# Editing a minibinder against an ABC transporter ATP-binding protein

The target was an ABC transporter ATP-binding protein from Gemmatimonadota.

Target sequence: MPPILTVDALEVRFPAFHLGPLSFSIHGGETVALLGANAAGKTTLLRAVTDRLHDRTGTIALAGRDIRTAPPAWRARIGFASEAPLADPALRVREWLAFLADVYPTWNRTEAAALVERLGVDPSLRISALSRGSQVKVAFIAAEAYRPDLLVLDEPTNGLDPVVRMDFLALLRERFNNAPDRALLFSSHLLEDVEALCDRALLIRDGQLLHELSGTQLSEARAEGRLTSVVADALRSTA

Starting binder sequence: MEDEQSRRLQDLLEQMRSDYERLKRYASREEVRRLEELMRRFEEVIRRPTSYFDQEDLAVLLSIRQEFKDIVRRIRRR

Structure prediction before any mutation:
């Protein structure tokens, strides 16, 4: 089965920071964590794979096509939610979601409405009135409701209280469990997120992909109560 | 580049233009100038070389459209 995402020798150079070269792939049905400290290059990598960072080398292929040369509409196969503000804070949530529904051809209105209800989002509230947890939920709905093949979430649990975090991770697991034509890639600096949600983990430090933990390695470490030590060892042991 | 998203955004701009043409005779000089500016800014965003518009782009477009609609509503109330 061909991968949903292939990253080959991706490299990004800034004056004070260098990402890569790094390579990996993501297949349908996978939930993959990008795990590392806050300055490790996670956001840079996610911006590159979602085609929001153009000054890069290497190849990024989405569903078998290089995103640089694919038709522009091909990018609708990626959904992206970041920590950045969504829309004008003066707008109501329903105005934002309705506008997205008007402009995304593949937007699923039934799914969006179900997510609004399921997540307890009040669509009458102004974006400025949303709690941090509600902002994350709205950003998720905006990225998910047009049914991308790959959903990319940048630190989706950061700043959430524990109950909201657990509820959100449970929703993600439910939606991506048995979804063979879709994949989830999310960044986190929290091992608990990996433990709760992921099939695989990609460990990143100082712009380099140090190690990949397979589903088997994660399951084995989890069963032995050693997941924290396995991840810590992987982050320390590479040069 | 004529994909479906770009076509839908162009349709929204044409709706704004149609509203403007129907209402401009009832608008003050200030309102006419502002409505024309908002349409110009909307068009500038959707004409950029990339034809894929992400959430950040769409947030700007919605903000412009909402201000446009607010002005239209004020004119209609008079």
């Amino acid at each position: 089965m061909p991968p949903i995402l292939t990253v080959d020798a991706l490299e990004v150079r800034f004056p004070a920071f260098h990402l890569g070269p790094l390579s990996f792939s993501i297949h349908g049905g996978e939930t993959v964590a990008l795990l590392g400290a806050n300055a490790a290059g996670k956001t840079t990598l996610l911006r590159a794979v979602t085609d929001r960072l153009h000054d890069r080398t290497g190849t990024i292929a989405l569903a078998g096509r290089d995103i640089r040369t694919a038709p522009p509409a091909w990018r609708a196969r990626i959904g992206f939610a970041s920590e950045a503000p969504l829309a004008d804070p003066a707008l109501r949530v329903r105005e934002w979601l309705a506008f997205l529904a008007d402009v995304y051809p593949t937007w699923n209105r039934t799914e969006a409405a179900a997510l609004v209800e399921r997540l307890g989002v009040d669509p009458s509230l102004r974006i400025s009135a949303l709690s941090r947890g509600s902002q994350v939920k709205v950003a998720f709905i905006a990225a998910e409701a047009y049914r991308p093949d790959l959903l990319v979430l940048d630190e989706p649990t950061n700043g959430l209280d524990p109950v909201v975090r657990m509820d959100f991770l449970a929703l993600l697991r439910e939606r991506f469990n048995n979804a063979p034509d879709r994949a989830l890639l999310f960044s986190s600096h929290l091992l608990e997120d990996v433990e709760a949600l992921c099939d695989r983990a990609l460990l990143i430090r100082d712009g380099q992909l140090l190690h990949e933990l397979s589903g088997t390695q994660l399951s084995e470490a989890r069963a032995e109560g050693r997941l924290t030590s396995v991840v810590a060892d992987a982050l320390r042991s590479t040069a | 580049m004529e994909d479906e998203q770009s076509r839908r955004l162009q349709d929204l701009l044409e709706q704004m233009r149609s509203d403007y043409e129907r209402l401009k005779r009832y608008a003050s000089r200030e309102e006419v100038r502002r409505l024309e500016e908002l349409m110009r800014r909307f068009e500038e965003v959707i004409r950029r070389p990339t034809s894929y518009f992400d959430q950040e782009d769409l947030a700007v477009l919605l903000s412009i459209r909402q201000e446009f609609k607010d002005i239209v509503r004020r004119i209609r109330r008079r």

All structures and outcomes here were computed from models of the interface, not measured.

## Helix 1 and the target segment from Phe99 to Pro105

The first step, Arg8Phe in binder helix 1, weakened predicted binding. Arg8 had hydrogen-bonded to the backbone of target Asp102 and Tyr104 while lying against Val103 and Pro105. Phenylalanine touched target Asp102 and Val103, but its ring cannot donate such bonds, which probably explains the loss.

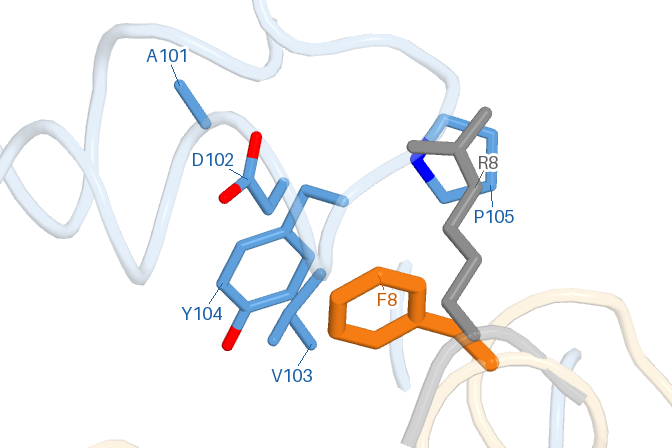
Arg8Phe beside target Asp102 to Pro105, with the old side chain gray, the new one orange and the target residues blue. Only one of the repeated predictions is pictured each time, with dashes for its possible hydrogen bonds; the discussion ignores those that don't recur across predictions.

Glu4Phe/Leu12Trp underperformed the parent sequence, still the starting design, in silico. Phe4 added contact with target Val103, and Trp12 stayed on target Phe99. Although salt bridges appeared elsewhere, binder Arg8 lost its bond to target Tyr104 and its packing on Val103 and Pro105. The larger rings may have disturbed its seating.

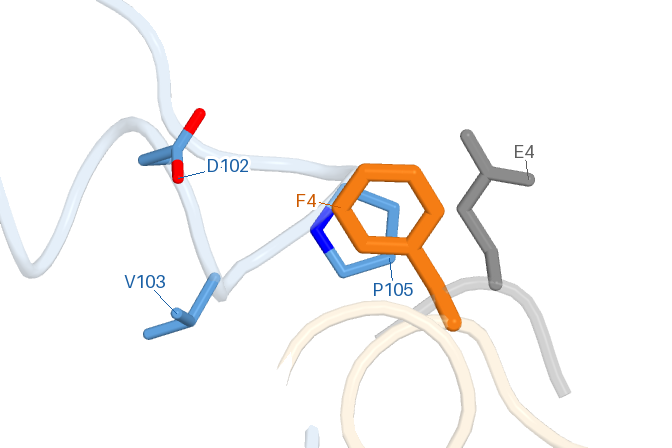
Glu4Phe with target Asp102, Val103 and Pro105.

Predicted affinity fell with Gln5Pro/Leu12Val. Pro5 reached target Tyr104, but the shorter Val12 let go of target Phe99, and binder Arg8 again lost its bond to target Tyr104. Proline also tends to distort helices, so either edit could have been responsible.

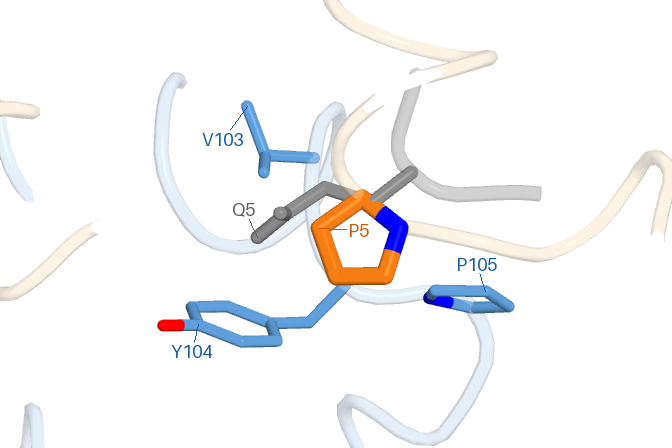
Gln5Pro with target Val103, Tyr104 and Pro105.

Gln5Trp/Glu56Trp left predicted binding about the same. From previously little-used positions, Trp5 met target Pro72, Val103 and Tyr104, while Trp56 in helix 3 met target Pro85 and Leu86. The binder's loop residues Ser51 and Tyr52 lost some packing, perhaps offsetting the additions.

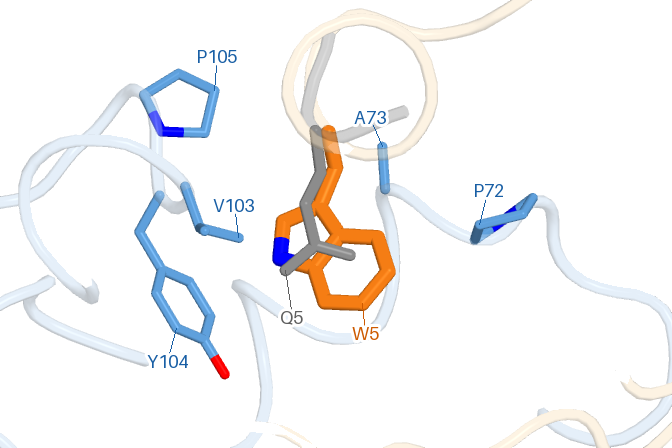
Gln5Trp with target Pro72, Val103 and Tyr104.

## Helix 3 and the surface around target Trp96

Leu61Met, in binder helix 3, made no appreciable difference in silico. Leucine had rested on target Phe99, whereas methionine only grazed it, suggesting that this particular contact contributed little.

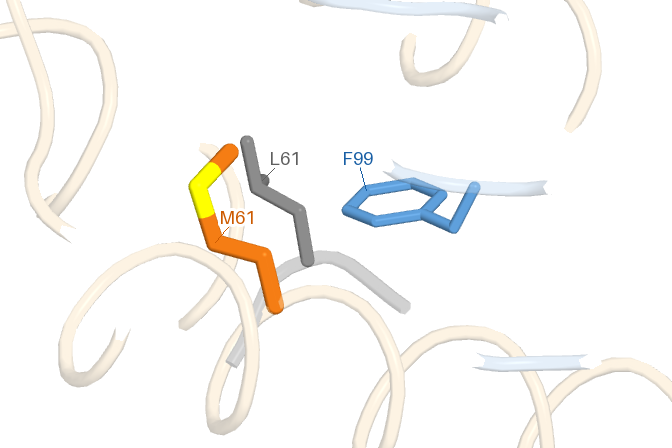
Leu61Met with target Phe99.

The next step, Leu58Ile/Ala59Phe, was a predicted loss. Leu58 had nestled among target Trp96, Phe99, Leu100, Val103 and Tyr104. Isoleucine, which branches nearer the backbone, no longer reached that tyrosine. Phe59 kept alanine's contacts with target Ala87 and Trp96 and added Leu86, Leu91 and Ile127. A poorer fit at position 58 may have outweighed the new packing, though this step did not separate the edits.

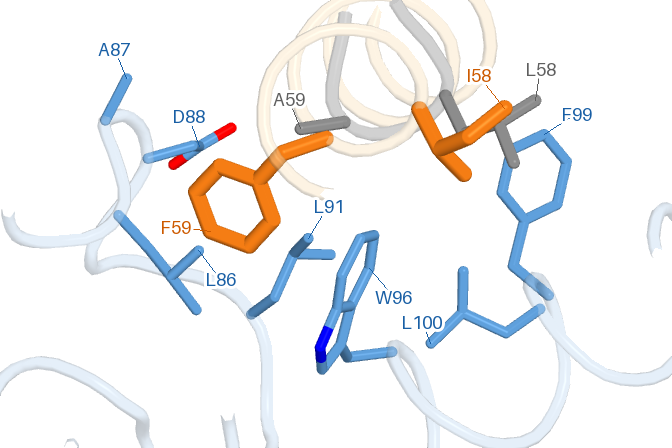
Leu58Ile/Ala59Phe with target Leu86, Leu91, Trp96, Phe99 and Leu100.

## The amino terminus and both contacting helices

Asp3Ser/Glu4Arg was predicted to bind worse. Ser3 gave up a faint contact with target Pro72 and Ala73, while Arg4 lay on target Pro105 as glutamate had. Binder Arg8 gained a salt bridge to target Asp102 but lost its bond to Tyr104. Removing acids and adding a positive charge one turn away may have redirected it.

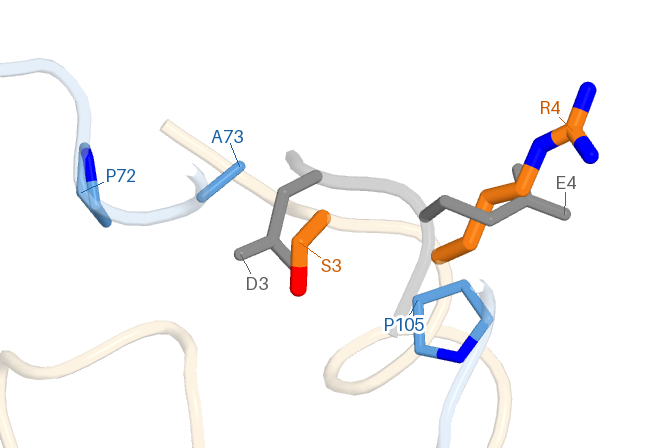
Asp3Ser/Glu4Arg with target Pro72, Ala73 and Pro105.

With Asp3Ile/Leu58Asp, predicted affinity fell sharply. The binder could not be placed reliably on the target, so there were no new contacts to read. A charge in the hydrophobic site of binder Leu58 would be costly to bury, although the loss of Asp3 may also have mattered.

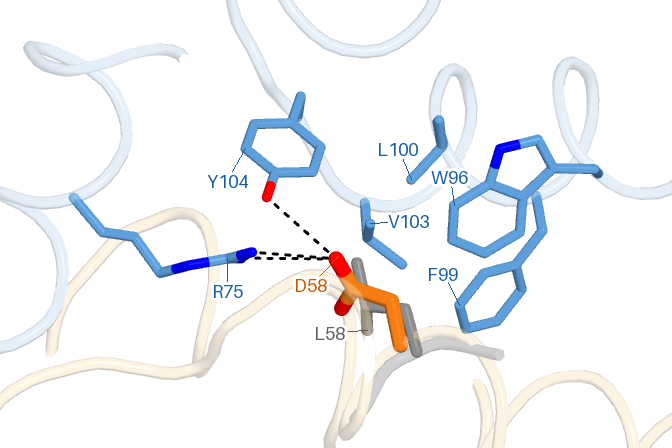
Leu58Asp with target Trp96, Phe99, Leu100, Val103 and Tyr104.

Arg8Ser/Leu61Phe greatly underperformed the parent sequence in silico. Phe61 kept leucine's contact with target Phe99, but the short Ser8 retained only target Val103. The missing backbone hydrogen bonds are a plausible cause, and new contacts from binder Gln55 and Glu56 did not make up the deficit.

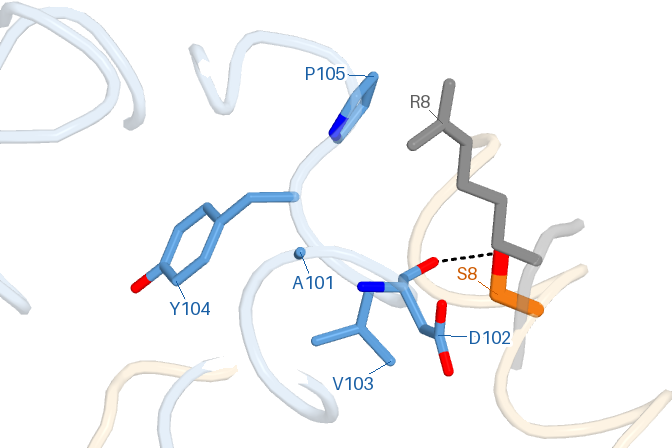
Arg8Ser with target Ala101 to Pro105.

Predicted binding was also far weaker for Asp3Phe/Arg8Trp, and the modelled complex was too uncertain to interpret. Tryptophan is poorly suited to copying arginine's bonds to the target backbone, but its effect could not be separated from that of the ring at position 3.

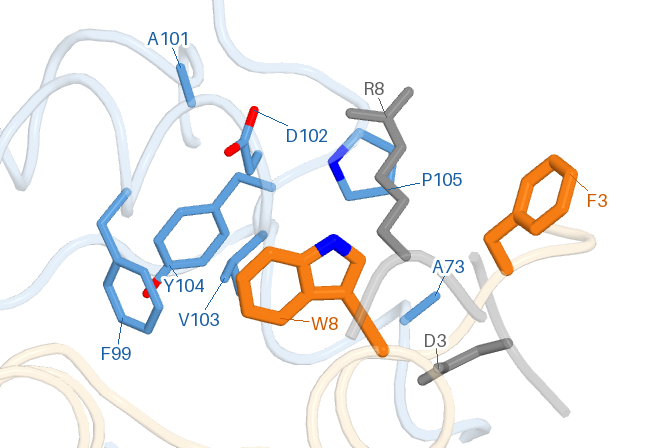
Asp3Phe/Arg8Trp with target Ala73 and Asp102 to Pro105.

## The loop before helix 3

Arg48Pro raised predicted affinity, and this design became the parent sequence. Neither residue at this loop position made lasting contact with the target. Nearby, binder Gln55 gained a hydrogen bond to the backbone of target Ala142, while binder Ser51 left target Pro72. Proline restricts backbone motion and may have helped position helix 3, but the contacts do not establish this.

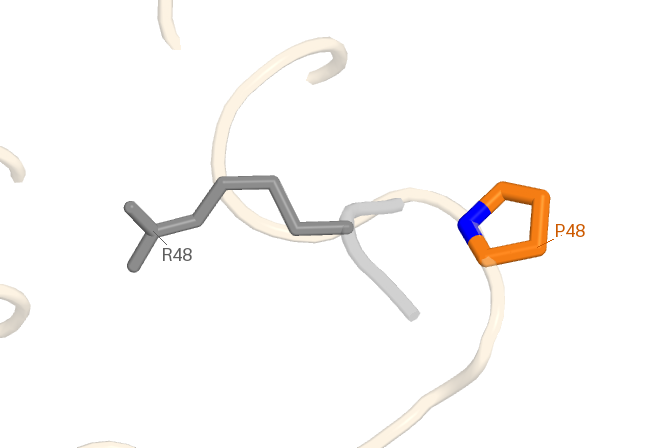
Arg48Pro, with the old binder overlaid on the new pose and no target residue near enough to draw.

## Packing along helices 1 and 3

On the new parent sequence, Ala59Phe/Arg77Ser left predicted affinity essentially level. Ala59 had now touched only target Trp96, and Phe59 added target Leu86, Asp88, Leu91 and Ile127. Position 77 stayed out of the interface. The contacts alone do not explain why the broader packing brought no benefit.

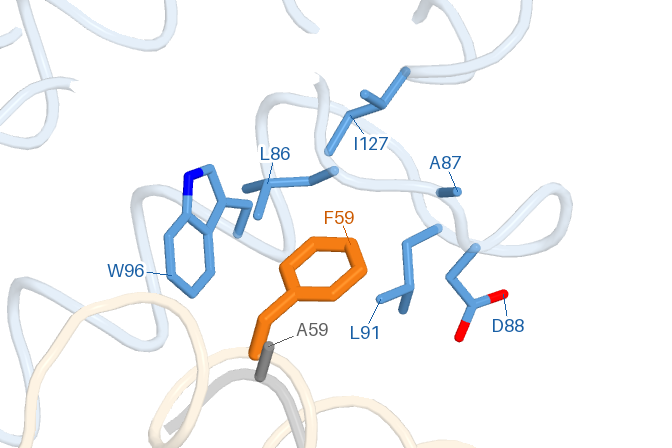
Ala59Phe with target Leu86, Asp88, Leu91, Trp96 and Ile127.

Leu12Glu produced a predicted loss. Position 12 no longer touched target Phe99, although binder Arg65 picked up contact with that ring. As a lone edit, it suggests that a nonpolar side chain suited this aromatic neighbour better than a carboxylate.

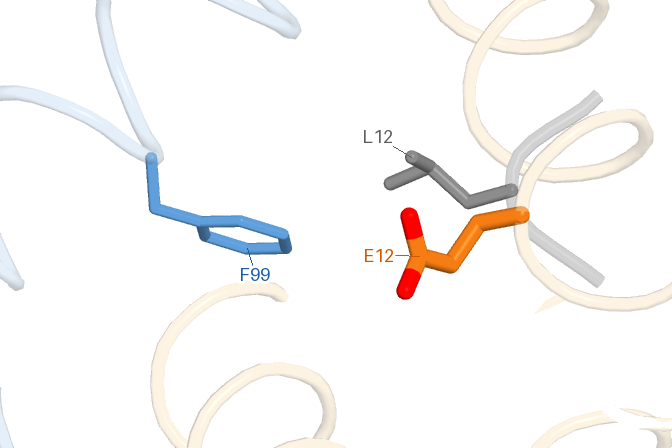
Leu12Glu with target Phe99.

Asp3Phe/Gln5Trp was predicted to bind much worse. Phe3 found no stable partner, position 5 shifted from target Val103 to Tyr104 and Pro105, and binder Gln55 traded its backbone partner, target Ala142, for Phe80. Gln5Trp had been tolerated earlier, which casts suspicion on Asp3Phe, although the parent sequence and accompanying edit had differed.

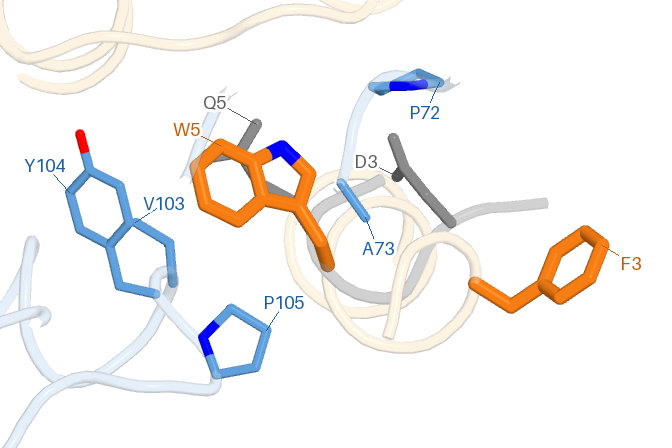
Asp3Phe/Gln5Trp with target Pro72, Ala73 and Val103 to Pro105.

Ala59Phe/Leu62Ala gave a large predicted gain, and both edits joined Arg48Pro in the parent sequence. Phe59 again spread from target Trp96 onto Leu86, Asp88, Leu91 and Ile127. One helical turn away, Ala62 kept target Trp96 and Phe99 but released Leu91. Binder Gln55 gained a hydrogen bond to target Tyr104, and binder Arg65 lay against target Phe99 and formed a salt bridge with Asp102.

Phe59 had reached the same residues without a gain when paired with Arg77Ser. Shrinking binder Leu62 may therefore have relieved crowding around target Leu91 and let the helix settle. Leu62Ala was never tried alone, so cooperation between the edits remains an inference.

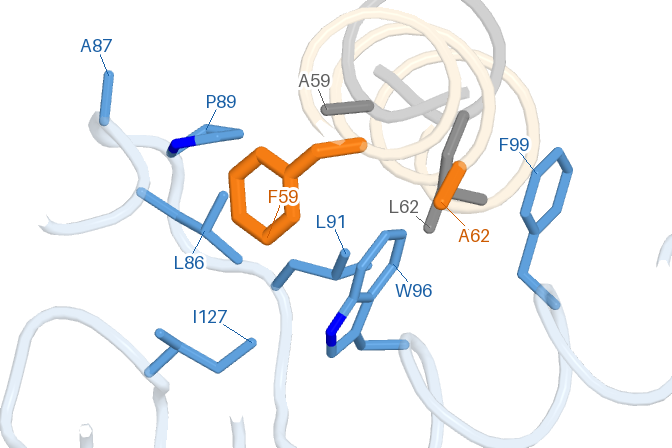
Ala59Phe/Leu62Ala with target Leu86, Leu91, Trp96, Phe99 and Ile127.

Asp3Gly/Arg8Pro weakened predicted binding relative to this parent sequence. Asp3 had come to rest on target Pro72 and Ala73, but glycine merely brushed Pro72. Pro8 lost arginine's bonds to the backbone of target Asp102 and Tyr104, and it may also have disrupted helix 1.

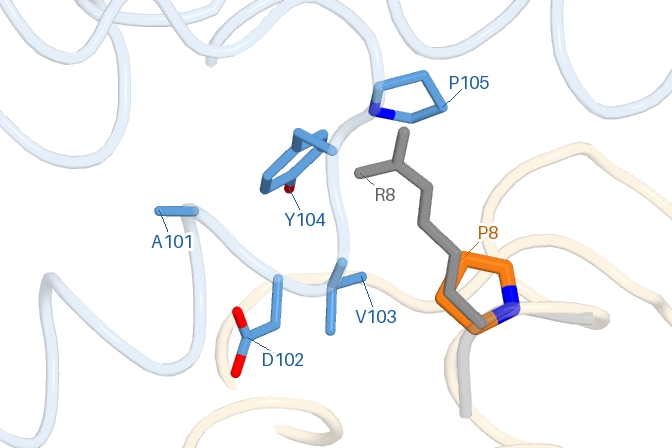
Arg8Pro with target Ala101 to Pro105.

## The whole interface

The best design combined Arg48Pro/Ala59Phe/Leu62Ala. It was predicted to bind far better than the starting design, and its interface was modelled with confidence.

Final binder sequence: MEDEQSRRLQDLLEQMRSDYERLKRYASREEVRRLEELMRRFEEVIRPPTSYFDQEDLFVLASIRQEFKDIVRRIRRR

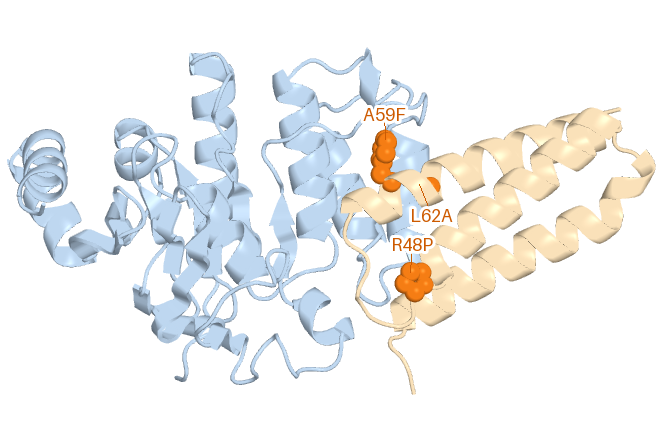
The final complex, with the target pale blue, the binder pale orange and the side chains of Arg48Pro/Ala59Phe/Leu62Ala as orange spheres.

The predictions favored a closely fitted hydrophobic face over target Leu91, Trp96 and Phe99. On the binder, this meant leucine at positions 12 and 58, and an aromatic ring at 59 paired with a small residue at 62. Around that face, they favored arginine at 8 to bond with the target backbone and proline at 48 in the loop. Binder Tyr52 supplied further packing, Gln55 hydrogen bonds and Arg65 a salt bridge, though these positions were never edited.

The predictions argued against putting a charge at binder position 12 or, less certainly, 58, and against replacing Arg8. Every design that replaced Asp3 also fared worse in silico, though always with a second edit present. Adding bulk simply to touch more of the target brought no predicted gain: a larger side chain featured in an improvement only when its neighbour became smaller.